Redesigning a minibinder for MraZ

The target is the transcriptional regulator MraZ from Desulfobacterales.

Target sequence: MFRSSSCHTIDDKGRLIIPARFRKVLKAEDDYGIVVSCKDGCIFAFTFTEWKAIEDRLKTAKTSTMQKFKRFFLGNACPLTCDKQDRVLIPQNLRTYAGINKEVVLVGVLDRFEIWAKEKWEQEQKAMEQELEREEVREEIASIGL

Starting binder sequence: NPPGYISPDQSWELDLELIGLVNANRGSSDERAERIWDLASDYQEARAQGAPGAELRRLARRVKDYVANH

Predicted starting complex, target first:
């Protein structure tokens, strides 16, 4: 599973080093690549195994809203592989969507990791602190013992 | 389908094919492995920018030709 956060830079060509802690997850699944797409103002990154599970779940989604989501999320999806220096080339359209120029934060969220523009990550942290004050949100979090 | 059209399913399969070539050649010399990765990356960037299917096939052919001839 992908864990913790770290700060990195994307180079002028759009290459991003995959940190060793995330490469360990990829190697444990016998993968040298990820599938990326965009959601929530950032880039989502999955192992090929988890991506197949996502596809299987999406196959059964039938509502109009879910058909629009499938088009967006699957349509922007791109499989990537690492070079010998453990970098992946992040497609320009995904960098534009996420507002990424140079500085990024890579955040492990167990079954995926996320790539955030550094400034957007800082804004997201502040927005979540405000969201955590809402009663509905507090109740949901309490349901898992926190 | 018009000449040069690539359906979404066909482009995903081509993506995976090229990634397979990169991975299969990861153990070769650093120069060869990096060149193959660079050529596959050209395809990937063009795909992400909405390049026509004819261009995508041309870029994919460059990867395959390099692998076959070097």
């Amino acid at each position: 599973m992908f864990r913790s956060s770290s700060c990195h830079t994307i180079d002028d060509k759009g290459r991003l080093i995959i940190p060793a802690r995330f490469r360990k997850v990829l190697k444990a699944e016998d993968d040298y690549g990820i599938v990326v797409s965009c959601k929530d103002g950032c880039i989502f990154a999955f192992t090929f195994t988890e991506w197949k599970a996502i596809e299987d779940r999406l196959k059964t989604a039938k509502t109009s809203t879910m058909q629009k989501f499938k088009r967006f999320f699957l349509g922007n999806a791109c499989p990537l592989t690492c070079d010998k220096q453990d970098r992946v080339l992040i497609p320009q359209n995904l960098r534009t969507y996420a507002g990424i120029n140079k500085e990024v934060v890579l955040v492990g969220v167990l079954d995926r990791f996320e790539i955030w523009a550094k400034e957007k990550w800082e804004q997201e942290q502040k927005a979540m602190e405000q969201e955590l004050e809402r009663e509905e949100v507090r109740e949901e979090i309490a349901s898992i013992g926190l | 389908n018009p000449p040069g059209y690539i359906s979404p399913d066909q482009s995903w399969e081509l993506d995976l094919e090229l990634i397979g070539l990169v991975n299969a050649n990861r153990g070769s010399s650093d120069e060869r492995a990096e060149r193959i990765w660079d050529l596959a990356s050209d395809y990937q960037e063009a795909r992400a920018q909405g390049a026509p299917g004819a261009e995508l096939r041309r870029l994919a052919r460059r990867v395959k030709d390099y692998v076959a001839n070097h």

Every structure and binding outcome here is a computational prediction, not a laboratory measurement.

Does the binder substitution E45→R disrupt association with the target? Prediction: yes, association is disrupted. E45, in the binder's second helix, grazes the target around L89, Q92 and R95, and the mutant has no reliable bound pose. Placing a positive charge near the target's R95 may cause repulsion.

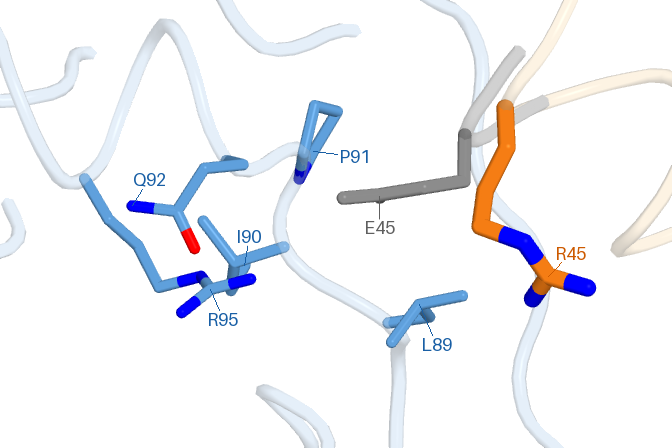
E45→R near target L89, Q92 and R95, with the old side chain gray, the new one orange and target residues blue. Each close-up shows one of several predicted models, with close polar atoms joined by dashes; the discussion ignores those that don't recur across predictions.

Does W12→Y bring about stronger binding than that of the running best, still the starting design? Prediction: no, binding weakens. In the binder's first helix, W12 rests against target V35, W51, A77 and P79. With tyrosine, the binder's placement becomes uncertain, perhaps because the smaller ring covers this nonpolar patch poorly.

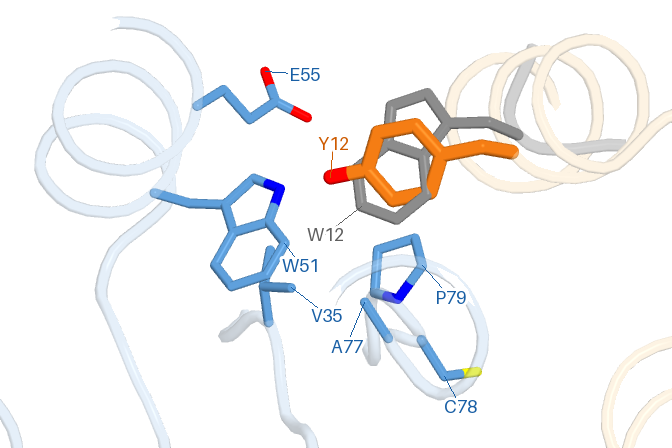
W12→Y beside target V35, W51, A77 and P79.

Would you expect I19→H to loosen this binder's hold? Prediction: no, the hold is about the same. I19, in the first helix, lies against target P79, L80 and T81. Histidine instead meets target F48 and hydrogen bonds to D31 and T81, while binder N23 and R26 trade their bonds to T81 for other partners. Gains and losses seem to cancel, and isoleucine stays.

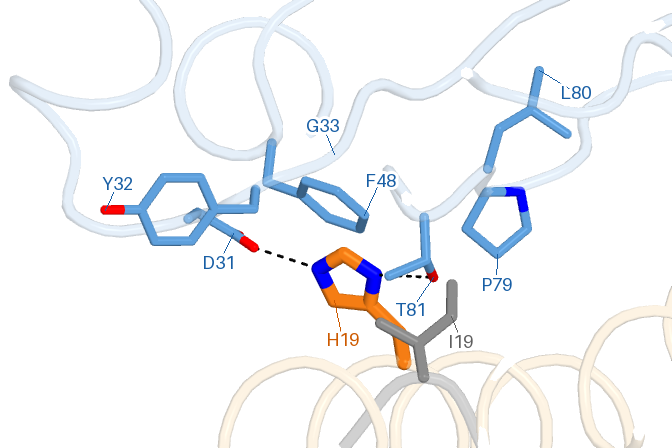
I19→H among target D31, F48, P79 and T81.

Does P8→A disrupt the binder's association with the target? Prediction: no, association is essentially unaffected. Neither proline nor alanine makes a lasting target contact from this first-helix position, which probably explains the indifference. The substitution is not kept.

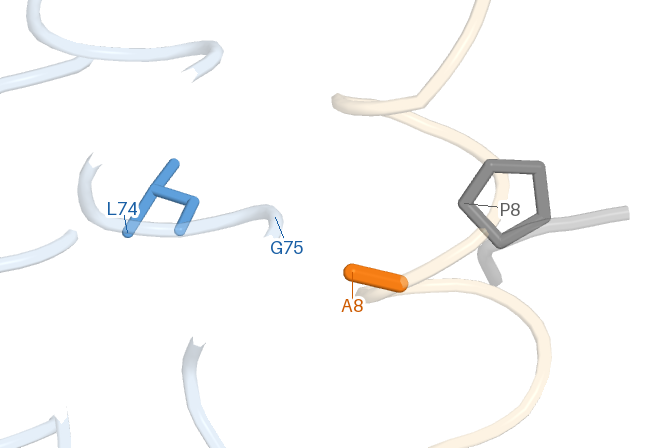
P8→A with target L74 and G75.

Does I19→L + D30→P bind more strongly than the running best? Prediction: no, binding weakens. Binder I19 normally covers target P79 through T81, and D30, in the second helix, forms a salt bridge with target K84. The mutant yields no dependable complex. Leucine branches differently, while proline removes a charge and constrains the backbone, so either could be responsible.

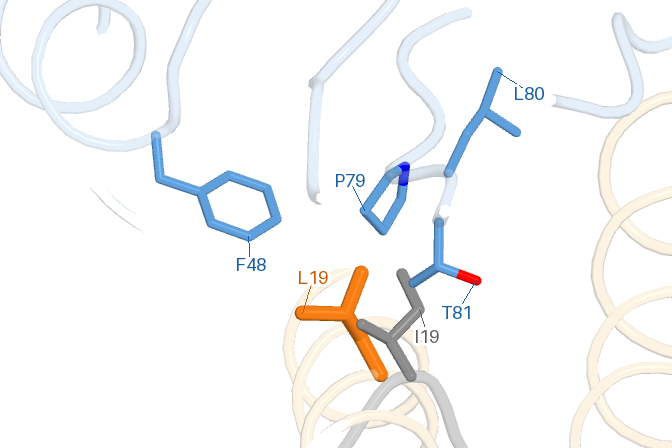
I19→L beside target F48, P79, L80 and T81.

Would you expect D15→Y + W37→R to loosen the hold? Prediction: yes, it loosens greatly. Binder D15 touches target P79, while W37, in the second helix, nestles among target R15, C82, D83, V88 and L89 and hydrogen bonds to the T81 backbone. No convincing pose remains. Replacing that broad ring with a positive charge beside R15 looks costly, though the tyrosine may contribute.

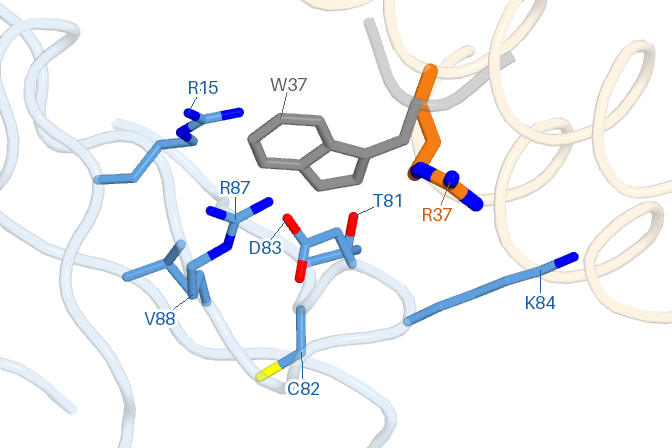
W37→R among target R15, T81, C82, D83 and V88.

Does D38→W disrupt association? Prediction: no, association is promoted. D38, in the binder's second helix, has no consistent target contact, whereas tryptophan lies against target K13 and R15. Aromatic rings pair well with the long, positively charged side chains of lysine and arginine, which may explain the gain. This mutant becomes the running best.

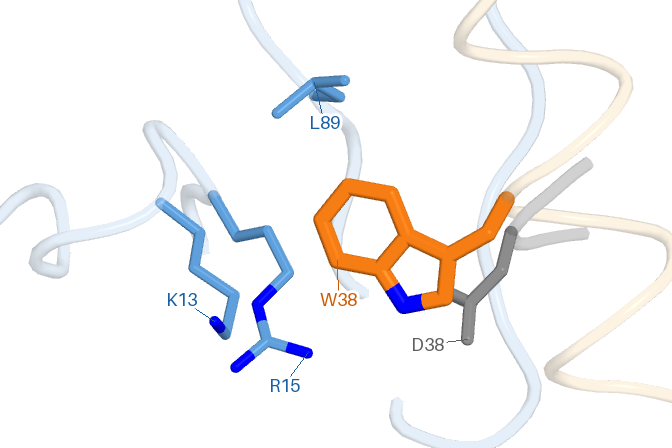
D38→W beside target K13, R15 and L89.

Does N23→Y bring about stronger binding than that of the new running best? Prediction: no, binding weakens. N23, in the first helix, touches target Y32 and hydrogen bonds to T81. The mutant cannot be placed with confidence, suggesting that tyrosine is too bulky to reproduce this short polar link.

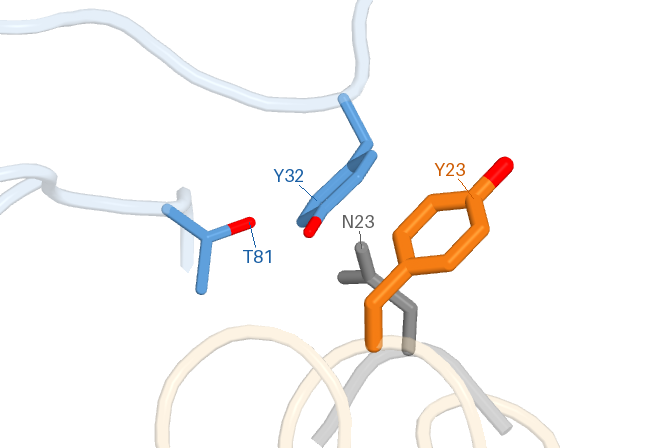
N23→Y next to target Y32 and T81.

Would you expect R26→D to loosen the hold? Prediction: yes, it loosens sharply. From the loop after the first helix, binder R26 touches target Y32 and hydrogen bonds to T81 and the backbones of C82 and D83, while its own backbone bonds to K84. With aspartate, no clear pose emerges. A short acid cannot donate hydrogen bonds as arginine does, and target D83 may repel it.

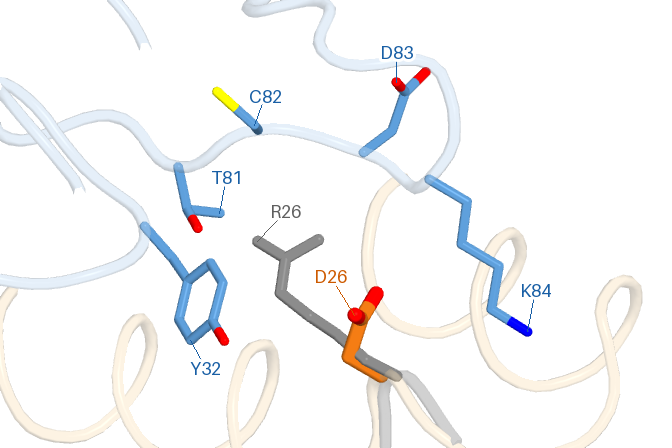
R26→D near target Y32 and T81 through K84.

Does A48→E disrupt association? Prediction: yes, association is disrupted. Both side chains meet target P91 from the second helix, but contacts shift elsewhere. Binder R26 loses its bond to target T81 and gains a salt bridge to D86, and binder W37 parts from target V88. The larger, charged residue may nudge the binder into a poorer fit, although these mixed changes give no clear cause.

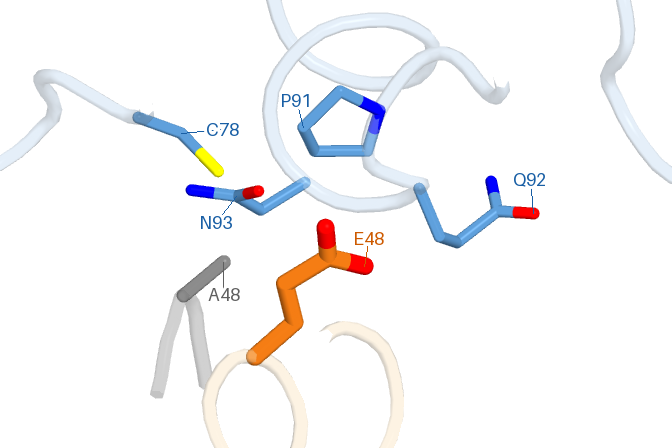
A48→E beside target P91, Q92 and N93.

Does N23→D + D30→M strengthen binding over the running best? Prediction: no, binding weakens greatly. Binder N23 ordinarily hydrogen bonds to target T81, and binder D30 pairs with target K84. The mutant lacks a trustworthy pose. Losing a hydrogen bond donor at 23, a negative charge at 30, or both could account for this.

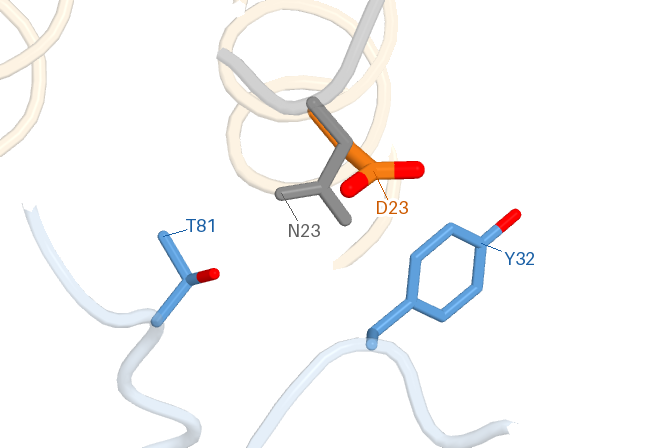
N23→D next to target Y32 and T81.

Would you expect R26→K + E45→K to loosen the hold? Prediction: yes, by a wide margin. In the running best, R26 bonds along target T81 through K84, and E45 bonds to the backbone of target Q92. With both lysines, the binding arrangement is unresolved. The charge reversal at 45 echoes E45→R, but this pair alone cannot assign blame.

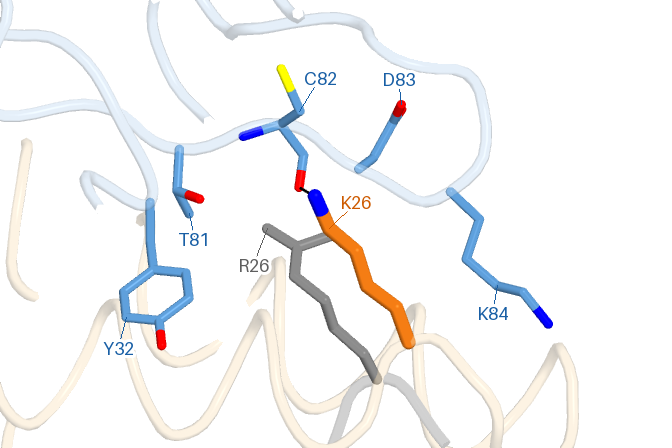
R26→K near target Y32 and T81 through K84.

Does I19→T disrupt association? Prediction: yes, association is disrupted. Threonine still touches target P79 and T81 but no longer reaches L80, and binder N23 and R26 lose their hydrogen bonds to T81. Since histidine is tolerated here, the trouble may be reduced size more than added polarity.

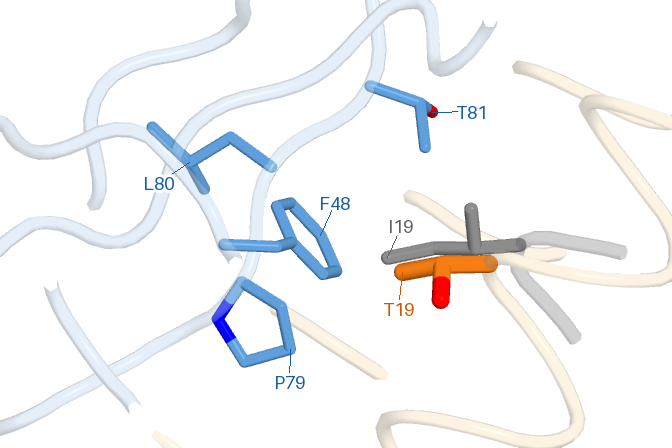
I19→T beside target F48, P79, L80 and T81.

Does W12→Y + E34→Q bring about stronger binding than that of the running best? Prediction: no, binding is far weaker. Binder W12 sits on target V35, W51 and P79, while E34, in the second helix, only brushes target R15. The mutant finds no reliable seat. W12→Y is already unfavorable alone in the starting design, and removing an acid near R15 may add to the cost.

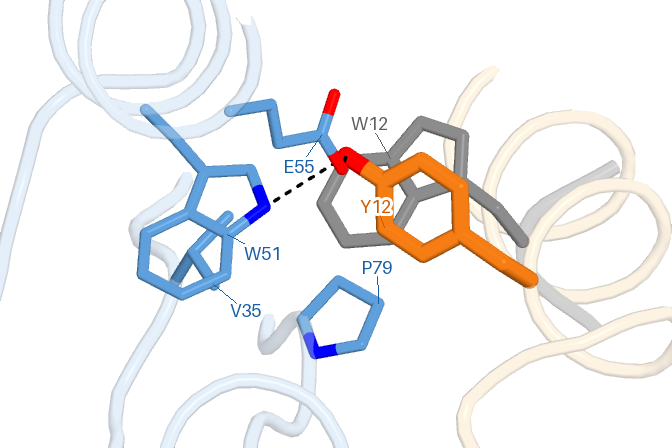
W12→Y among target V35, W51, E55 and P79.

Would you expect I6→M + A48→S to loosen the hold? Prediction: no, it tightens greatly. Position 6, in the binder's opening loop, has no steady target contact before or after. At 48, alanine's packing against target P91 gives way to serine's light touch on P91 and N93. Meanwhile binder Q44 gains contact with target L80 and moves its hydrogen bond from the backbone of P79 to that of L89. These changes do not readily explain so large a gain, and neither substitution can be credited alone. Both enter the running best.

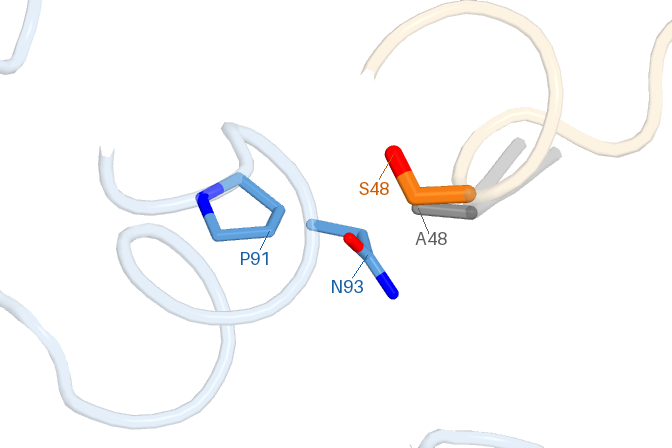
A48→S beside target P91 and N93.

Does D15→Q disrupt association? Prediction: no, association is promoted. In the first helix, aspartate simply rests on target P79. Glutamine keeps that contact and adds a hydrogen bond to the P79 backbone, plausibly because it is longer and its amide can act as a donor. Although binder W12 loses a contact with target C78, this mutant becomes the running best.

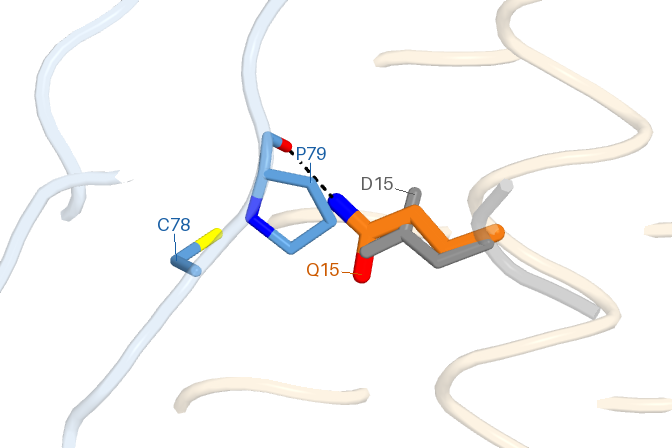
D15→Q next to target C78 and P79.

Does S29→D bind more strongly than the running best? Prediction: no, binding roughly matches it. Serine and aspartate alike only skim target K84 from the binder's loop, and no new salt bridge appears. A nearby opposite charge is apparently not enough, and serine stays.

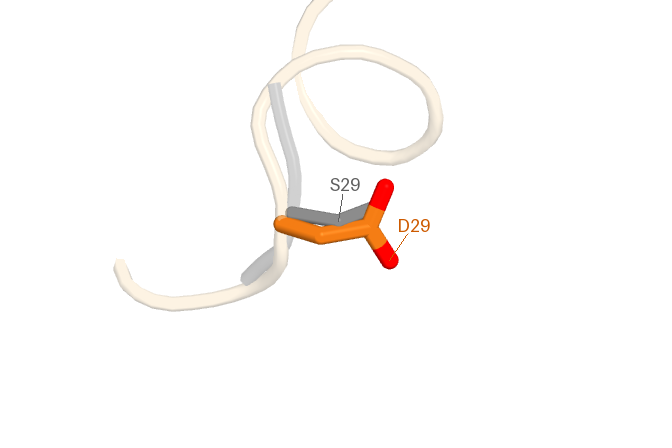
S29→D, with no target residue close enough to draw.

Would you expect R26→K alone to loosen the hold? Prediction: no, the hold is about unchanged. Lysine gives up arginine's bonds to target T81 and the D83 backbone, but still bonds to the C82 backbone, rests against D83 and links its own backbone to K84. A long, positive donor seems sufficient. This points toward E45→K as the problem in the earlier pair, though the surrounding design has since changed. Arginine stays.

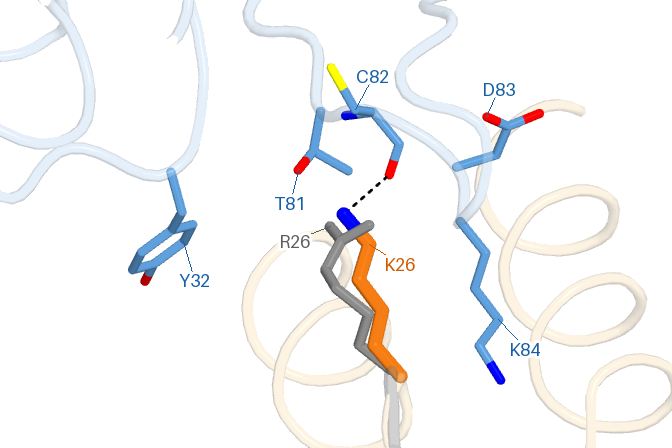
R26→K with target Y32, T81, C82, D83 and K84.

Does A33→M disrupt association? Prediction: no, association is essentially unaffected. Alanine, in the second helix, touches target K84, and methionine extends that contact to D83. Binder R26, however, loses its bond to the D83 backbone, possibly offsetting the extra packing. The substitution is not kept.

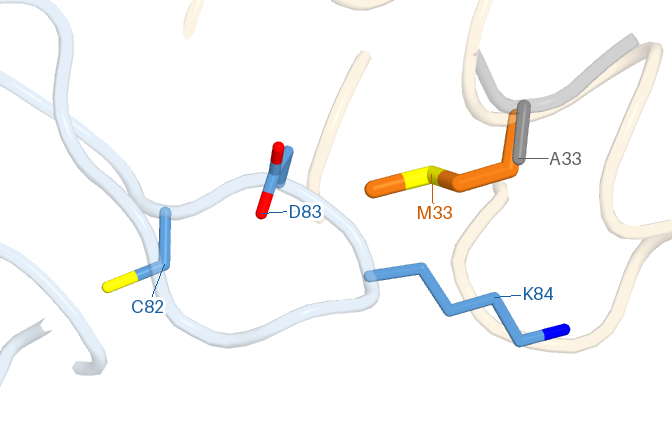
A33→M beside target C82, D83 and K84.

The best design overall carries I6→M + D15→Q + D38→W + A48→S. Its interface is modelled with confidence, and it is predicted to bind far better than the starting design.

Final binder sequence: NPPGYMSPDQSWELQLELIGLVNANRGSSDERAERIWWLASDYQEARSQGAPGAELRRLARRVKDYVANH

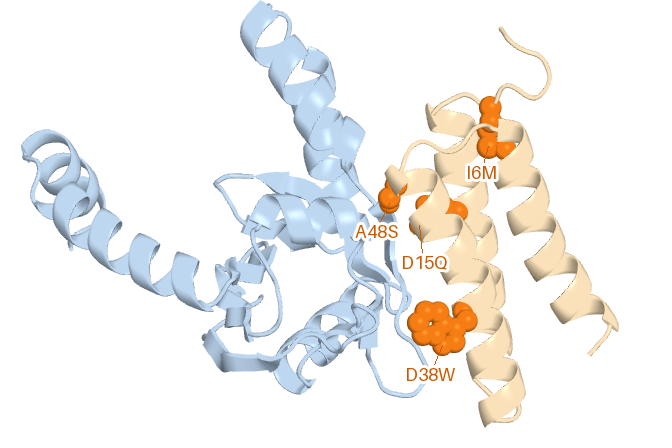
The final complex, with the target pale blue, the binder pale orange and side chains that differ from the start as orange spheres.

The predictions favor a binder that follows the target's surface from P79 to L89, combining packing with hydrogen bonds to its backbone. On the first helix, that means tryptophan at 12 for the target's V35 and W51 patch, glutamine at 15 for the P79 backbone, a substantial side chain such as isoleucine or histidine at 19, and asparagine at 23 for target T81. Binder L16 and V22 add nonpolar packing, though neither is varied here.

Further along, the predictions favor arginine or lysine at binder position 26 and an aromatic ring at 38 against target K13 and R15. They also support keeping binder D30 opposite target K84 and binder W37 against target V88 and L89, and adopting M6 with S48, although that evidence comes only from paired substitutions. Binder Q44 and E45 supply further hydrogen bonds to the target's backbone.

The changes to avoid, by these predictions, are a smaller side chain at binder position 12 or 19, a bulky ring at 23, an acid at 26 or 48, and a positive charge at 45. Extra contacts appear to help most when they leave the existing hydrogen bonds in place.